# Fitting a helical minibinder to an AIG2 family protein

How does a small binder cover exposed, greasy side chains without stranding the charges beside them? This site on a bacterial AIG2 family protein presents a tryptophan, a phenylalanine and a methionine among charged and polar neighbors.

Target sequence: MNKTDNEIYLRLFVYGTLKRGFWNHDRFCSRAVNIEPATTWGRLYHLPAGFPALEVPETCILAHGTADPIADARTQNSAELSGNAMAQPDGDWDLVHGELMTFANPAFDLPPIDRLEGFNPDGRSMYRRVLVTVSSENQIRPVWLYHYDLGHNGQRVASGQWNQA

Starting minibinder, 79 residues: MTKKEREIKKEFIKEVYKLAQENLQMTEEVIELFDQFFEENKDEIDEFAEDAAKNPKLFNQIKNQIFKDFLIYLLEKLQ

The predicted pose of the binder on its target:
Amino acid sequence: MNKTDNEIYLRLFVYGTLKRGFWNHDRFCSRAVNIEPATTWGRLYHLPAGFPALEVPETCILAHGTADPIADARTQNSAELSGNAMAQPDGDWDLVHGELMTFANPAFDLPPIDRLEGFNPDGRSMYRRVLVTVSSENQIRPVWLYHYDLGHNGQRVASGQWNQA
Amino acid sequence: MTKKEREIKKEFIKEVYKLAQENLQMTEEVIELFDQFFEENKDEIDEFAEDAAKNPKLFNQIKNQIFKDFLIYLLEKLQ
């Protein structure tokens, strides 16, 4: 089945252990139908316990994730971006480098990743899934990512490229 | 597994426990939940410890992820 026939795709920006070459990639992302380098605005941290966190500007958040991956894919697809949606936001933000992954079956593909990140739309979450603008291959698109707004206790990775040492 | 790998696997389990001690107040309740988390996930954690022992480049990633999984477990249990 080609990707234009009755399919609802979900896009995810990953910046840590879900990236290609990292441990969680094969376990959670093996069904991604496309993976490409991408950037978004934020502050990337290496937390004291050794895993990464990404804070995005509040003004860049287009939507919040729900318990329904199909509804979230539709929210993603209905989002309208201004012509300068990737303009540098006000404040002290970095370009964060990661990977944009596309999943063709979000009802199956997304819940395990939500669990891995501790996203709970009906309660306390470790990371919250939010929709933001991502730049990839000279295109801008609305894309989901896992946002952590208490990351300031970690070491800021000003390069925007997380690499576990 | 080689003898070296078996020793690294044992050290891995100790390192996860050490990471918890370094990052949490180890109250009686937290210690009980840590033990419960490990027992509930025993087969998976053993598999991950074997992966960590066989691929030293991944050791810290796997250790840190198990601790992150425990933090998520705590968040669910303690509300």

The binder's third helix supplies most of the interface. Its L58, Q61, I62 and Q65 gather around the target's W23, joined by F48 from helix 2. Farther along, binder K68 pairs with target E117, while binder L71, I72 and L75 cover target M126.

Every structure and binding outcome here is a prediction, with no experimental measurement behind it. Each mutant makes replacements in the current lead, the best binder so far, and is judged against it.

## 1. L19F and N23L

This mutant is predicted to bind much more weakly. In the starting design, both helix 1 residues meet target A49, L19 only faintly. The mutant has no reliable placement, so crowding by the new ring and loss of the polar amide are only possible explanations.

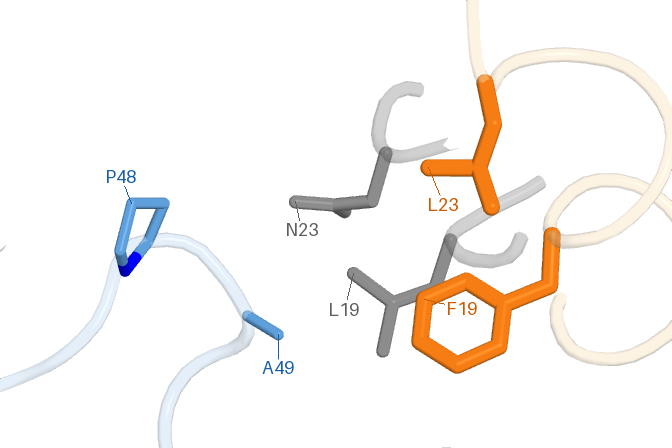
L19F and N23L overlaid on the earlier pose near target P48 and A49, with old side chains gray, new ones orange and target residues blue. In every panel, a dashed line is a polar contact in that particular model; the description keeps to bonds found in a majority of the models.

## 2. F67W

The calculation strongly disfavors F67W. The original phenylalanine on helix 3 rests against target A49, whereas tryptophan yields no convincing complex. The larger indole may not fit so close to the target's loop.

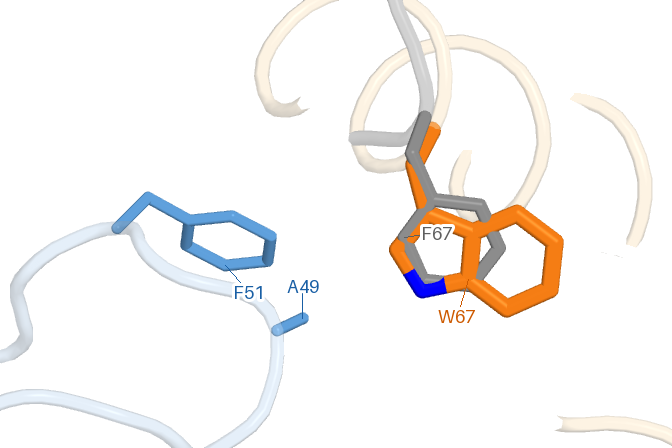
F67W beside target A49 and F51.

## 3. F48Y and I62L

This pair is far inferior by the score. Both original residues touch target W23, and F48 also reaches target R27. Adding a hydroxyl and moving a branch look conservative, yet docking becomes uncertain, hinting that shape or polarity matters here.

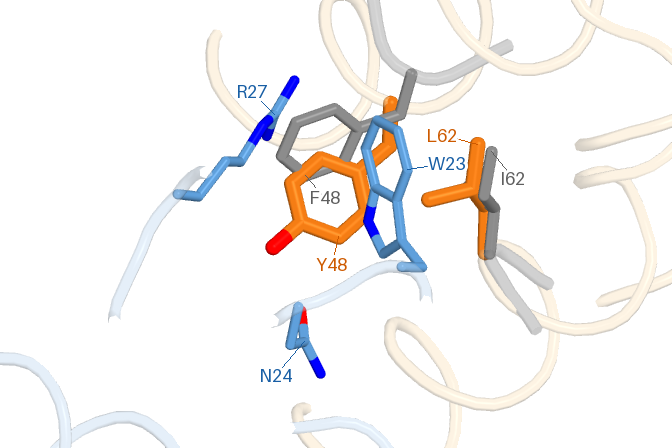
F48Y and I62L around target W23, N24 and R27.

## 4. Q61H and I62V

Much weaker binding is predicted for this mutant. Binder Q61 normally hydrogen-bonds to the backbone of target W23, which I62 also touches. Histidine may miss that bond and valine may leave a gap, but no dependable pose emerges to show either.

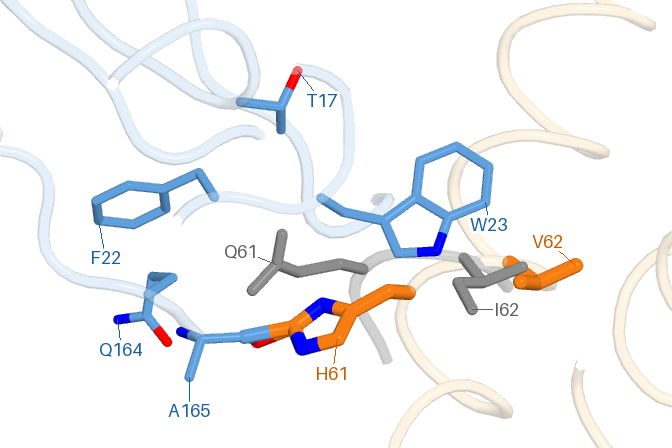
Q61H and I62V near target T17, F22, W23 and Q164.

## 5. F48M and L75V

Predicted binding is essentially unchanged, and the starting design remains the current lead. M48 keeps target W23 but loses R27. The shorter V75 keeps target R124 but loses S125 and M126, and binder Q65 leaves target L116. These contacts may be dispensable, or the replacements may offset each other.

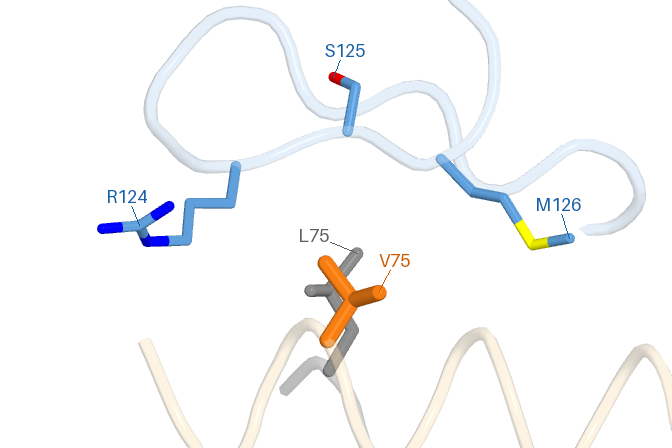
L75V alongside target R124, S125 and M126.

## 6. I62P and L75F

The calculation heavily disfavors this combination. Contacts explain little: both positions keep their partners, and only binder I72's contact with target M126 disappears. Proline lacks a backbone NH, so it may destabilize helix 3.

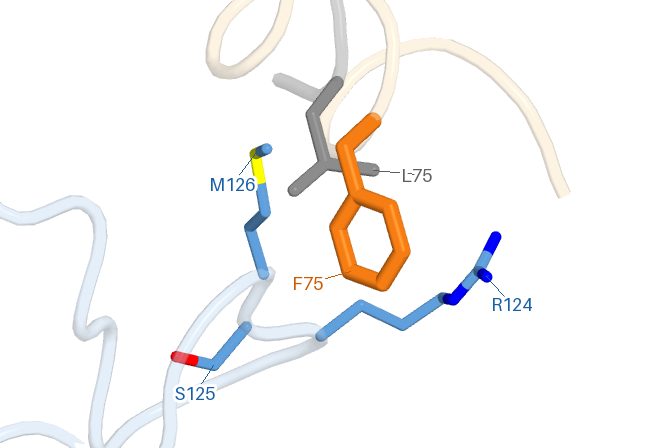
L75F next to target R124, S125 and M126.

## 7. L58Q and N60L

This mutant is predicted to bind far more weakly. Early in helix 3, L58 leans on target W23 and N60 grazes target A165. Reversing their greasy and polar characters leaves no trustworthy pose, and either replacement could be responsible.

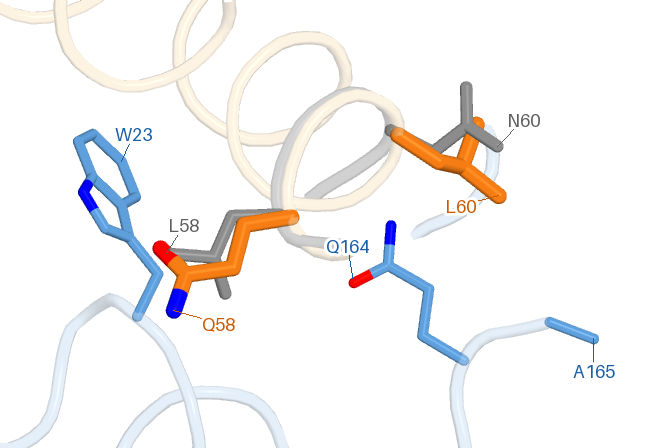
L58Q and N60L superimposed on the earlier pose, with target W23, Q164 and A165.

## 8. E44W

E44W is inferior by the score. The helix 2 glutamate forms a salt bridge with target R27, while tryptophan finds no lasting partner. Giving up a charge pair without burying the new ring against the target probably explains the cost.

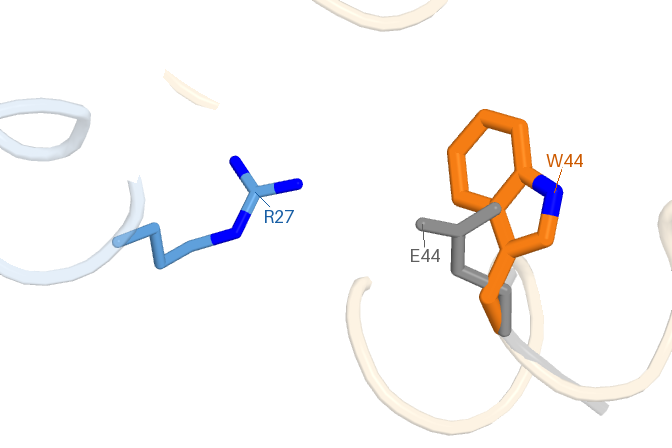
E44W near target R27.

## 9. I62K and L75R

These replacements are strongly disfavored by the calculation. They put positive charges where hydrocarbon meets target W23 and the target's R124–M126 loop, and no credible complex results. Burying lysine or bringing two arginines together could each be costly.

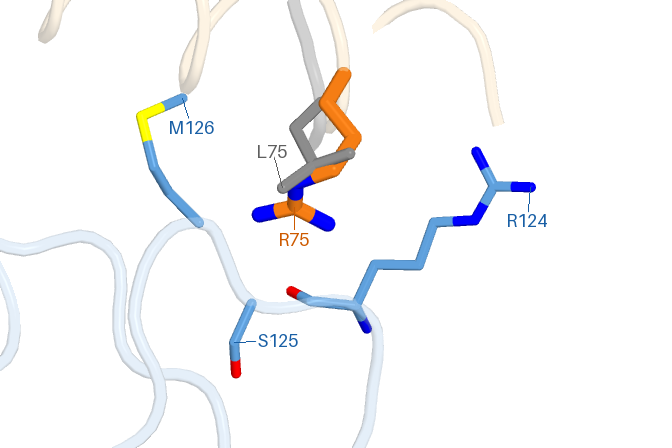
L75R laid over the earlier pose beside target R124, S125 and M126.

## 10. F48A and E76R

This mutant is predicted to bind more tightly and becomes the current lead. A48 still touches target W23 but releases R27. Binder D51 gains a hydrogen bond to target W23 and binder Q61 reaches target T17, while binder L58 and Q65 ease away from target W23 and L116, respectively.

Removing the ring may make room for the new bond. R76, on helix 3, has no persistent target contact, though its contribution cannot be excluded.

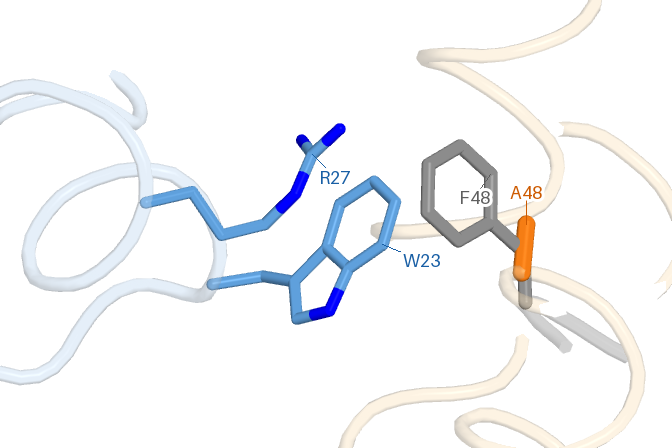
F48A with target W23 and R27.

## 11. A48W and I72Y

The calculation disfavors this pair. W48 reaches target R27, and binder L19 and L58 gain packing, but binder D51 loses its hydrogen bond. Y72 keeps target G118 and M126 while losing E117. The added bulk apparently fails to repay those losses.

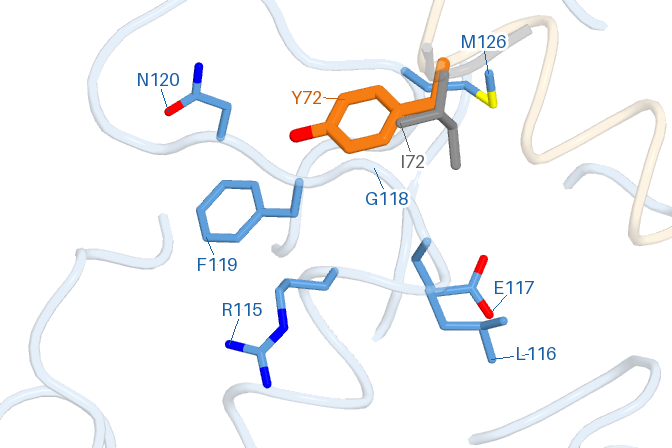
I72Y amid target residues including E117, G118 and M126.

## 12. L19M and L58T

Weaker binding is predicted here. The longer M19 settles against target A49, while the shorter T58 loses leucine's faint touch on target W23. Threonine's poor helix propensity may also matter, although neither replacement is tested alone.

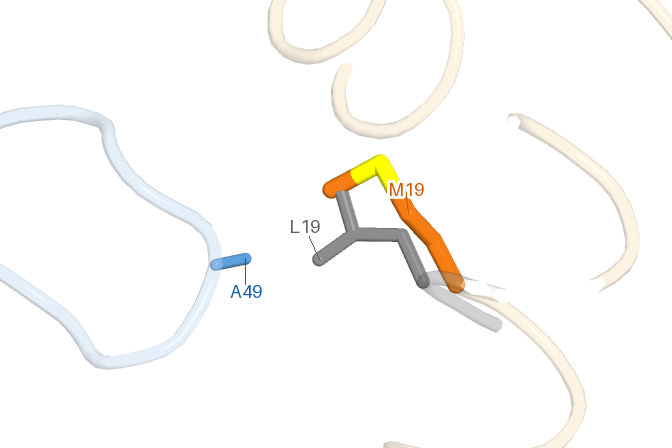
L19M beside target A49.

## 13. Q61H and I72Y

This mutant is far inferior by the score. In the current lead, Q61 touches target T17, F22, W23 and Q164, and I72 meets target E117, G118 and M126. With rings at both positions, the placement becomes unreliable. Both replacements appeared in earlier disfavored pairs, which casts suspicion on each without isolating either.

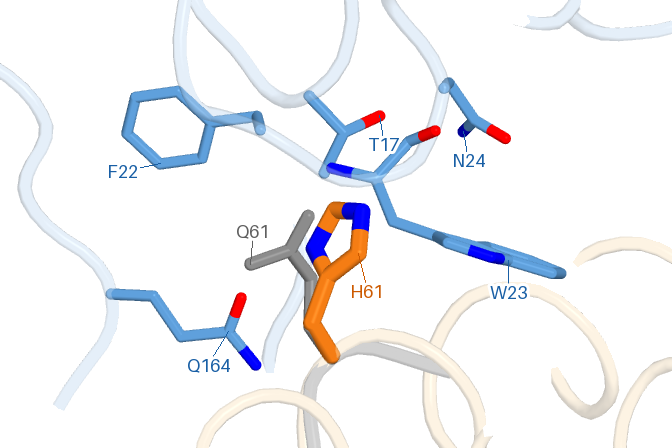
Q61H overlaid on the earlier pose among target T17, F22, W23, N24 and Q164.

## 14. L19R and A48T

This pair is predicted to bind much more weakly. Binder R19 and Q79 gain hydrogen bonds to the target backbone at P48 and R124, respectively. Although T48 still touches target W23, binder D51 loses its bond there, and binder Q61 leaves target T17 and F22. The fit around the tryptophan may matter more than bonds added elsewhere.

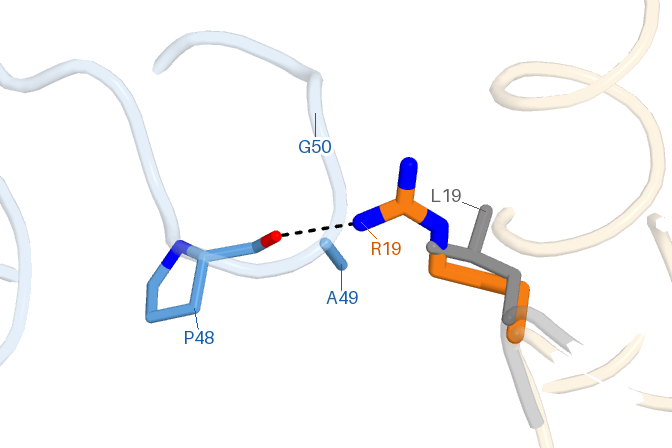
L19R near target P48, A49 and G50.

## 15. E28P and L71M

The calculation favors this mutant, and both replacements carry forward. M71 meets target F51 and M126, as leucine did, P28 makes no stable target contact, and binder Q61 loses target T17. Contacts therefore leave the gain unexplained. Flexible methionine might fit better, or proline might suit the beginning of helix 2.

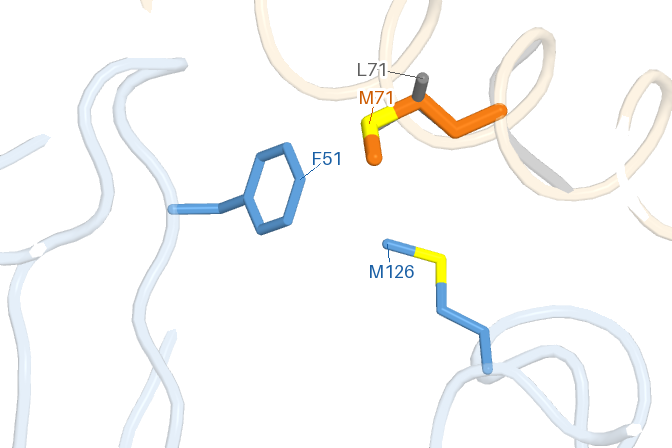
L71M with target F51 and M126.

## 16. E32R

E32R is about level by the score and is not kept. Neither side chain at this helix 2 position engages the target, consistent with a tolerated charge reversal.

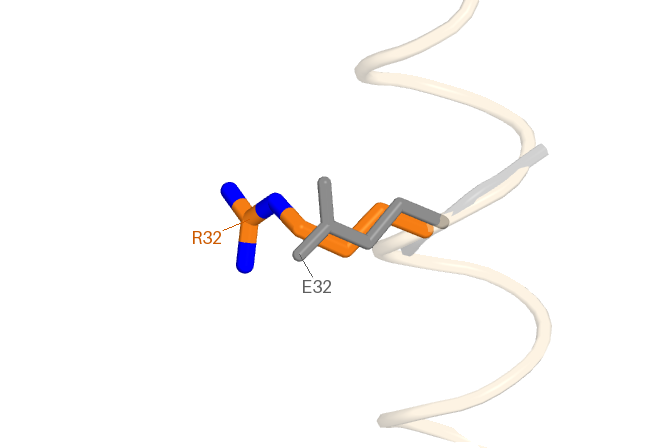
E32R, with no target residue close enough to draw.

## 17. E47Q

Predicted binding hardly changes with E47Q, so the current lead stands. This helix 2 glutamate has no consistent target partner, and its neutral counterpart finds none either.

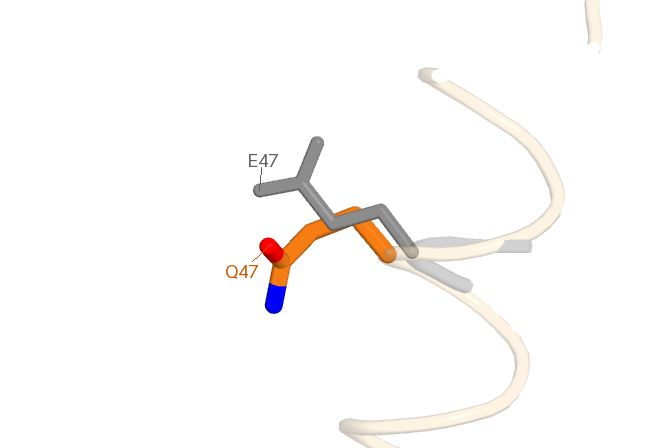
E47Q, with no target residue within drawing range.

## 18. E50K

E50K is superior by the score and is kept. Neither residue holds a target contact from this spot on helix 2, but binder L58 regains its packing against target W23 while binder N23 leaves target A49. The benefit seems indirect, perhaps through electrostatics or a shift between helices.

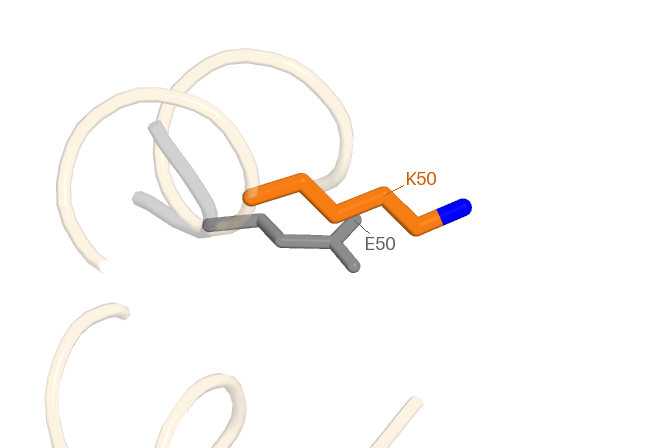
E50K, with no target residue near enough to show.

## The resulting design

The best design overall is mutant 18, carrying E28P, F48A, E50K, L71M and E76R. It is predicted to bind much more tightly than the start, with a confidently modelled interface.

Final sequence: MTKKEREIKKEFIKEVYKLAQENLQMTPEVIELFDQFFEENKDEIDEAAKDAAKNPKLFNQIKNQIFKDFMIYLLRKLQ

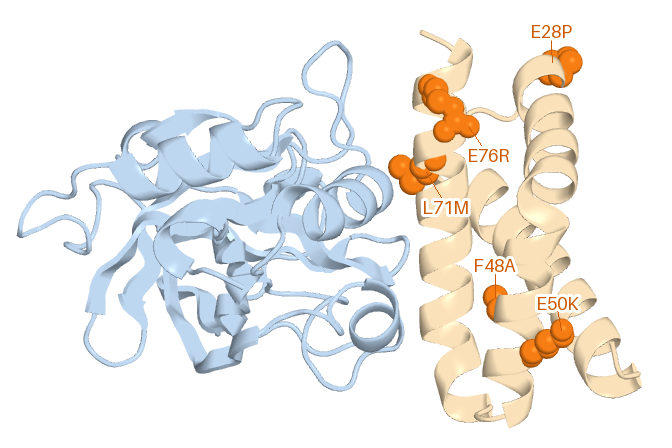
The final complex, with the target pale blue, the binder pale orange and side chains that differ from the start as orange spheres.

## What this target wants

The predictions favor a helix spanning two patches. Around target W23, they favor aliphatic binder residues L58 and I62, a small A48, and hydrogen bonds from D51 and Q61. Binder Q65 adds a bond to target N24.

At the other patch, binder K68 supplies a positive charge for target E117, and nonpolar M71, I72 and L75 cover target M126. Binder F67 suits target A49 better than tryptophan does. Just off the interface, lysine is preferred over glutamate at binder position 50.

The calculations argue against tryptophan at binder positions 44 and 67. They also disfavor every mutant that alters binder L19, L58, Q61, I62 or I72, although that evidence comes only from paired replacements. Extra bulk or extra contacts alone are a poor guide to tighter predicted binding.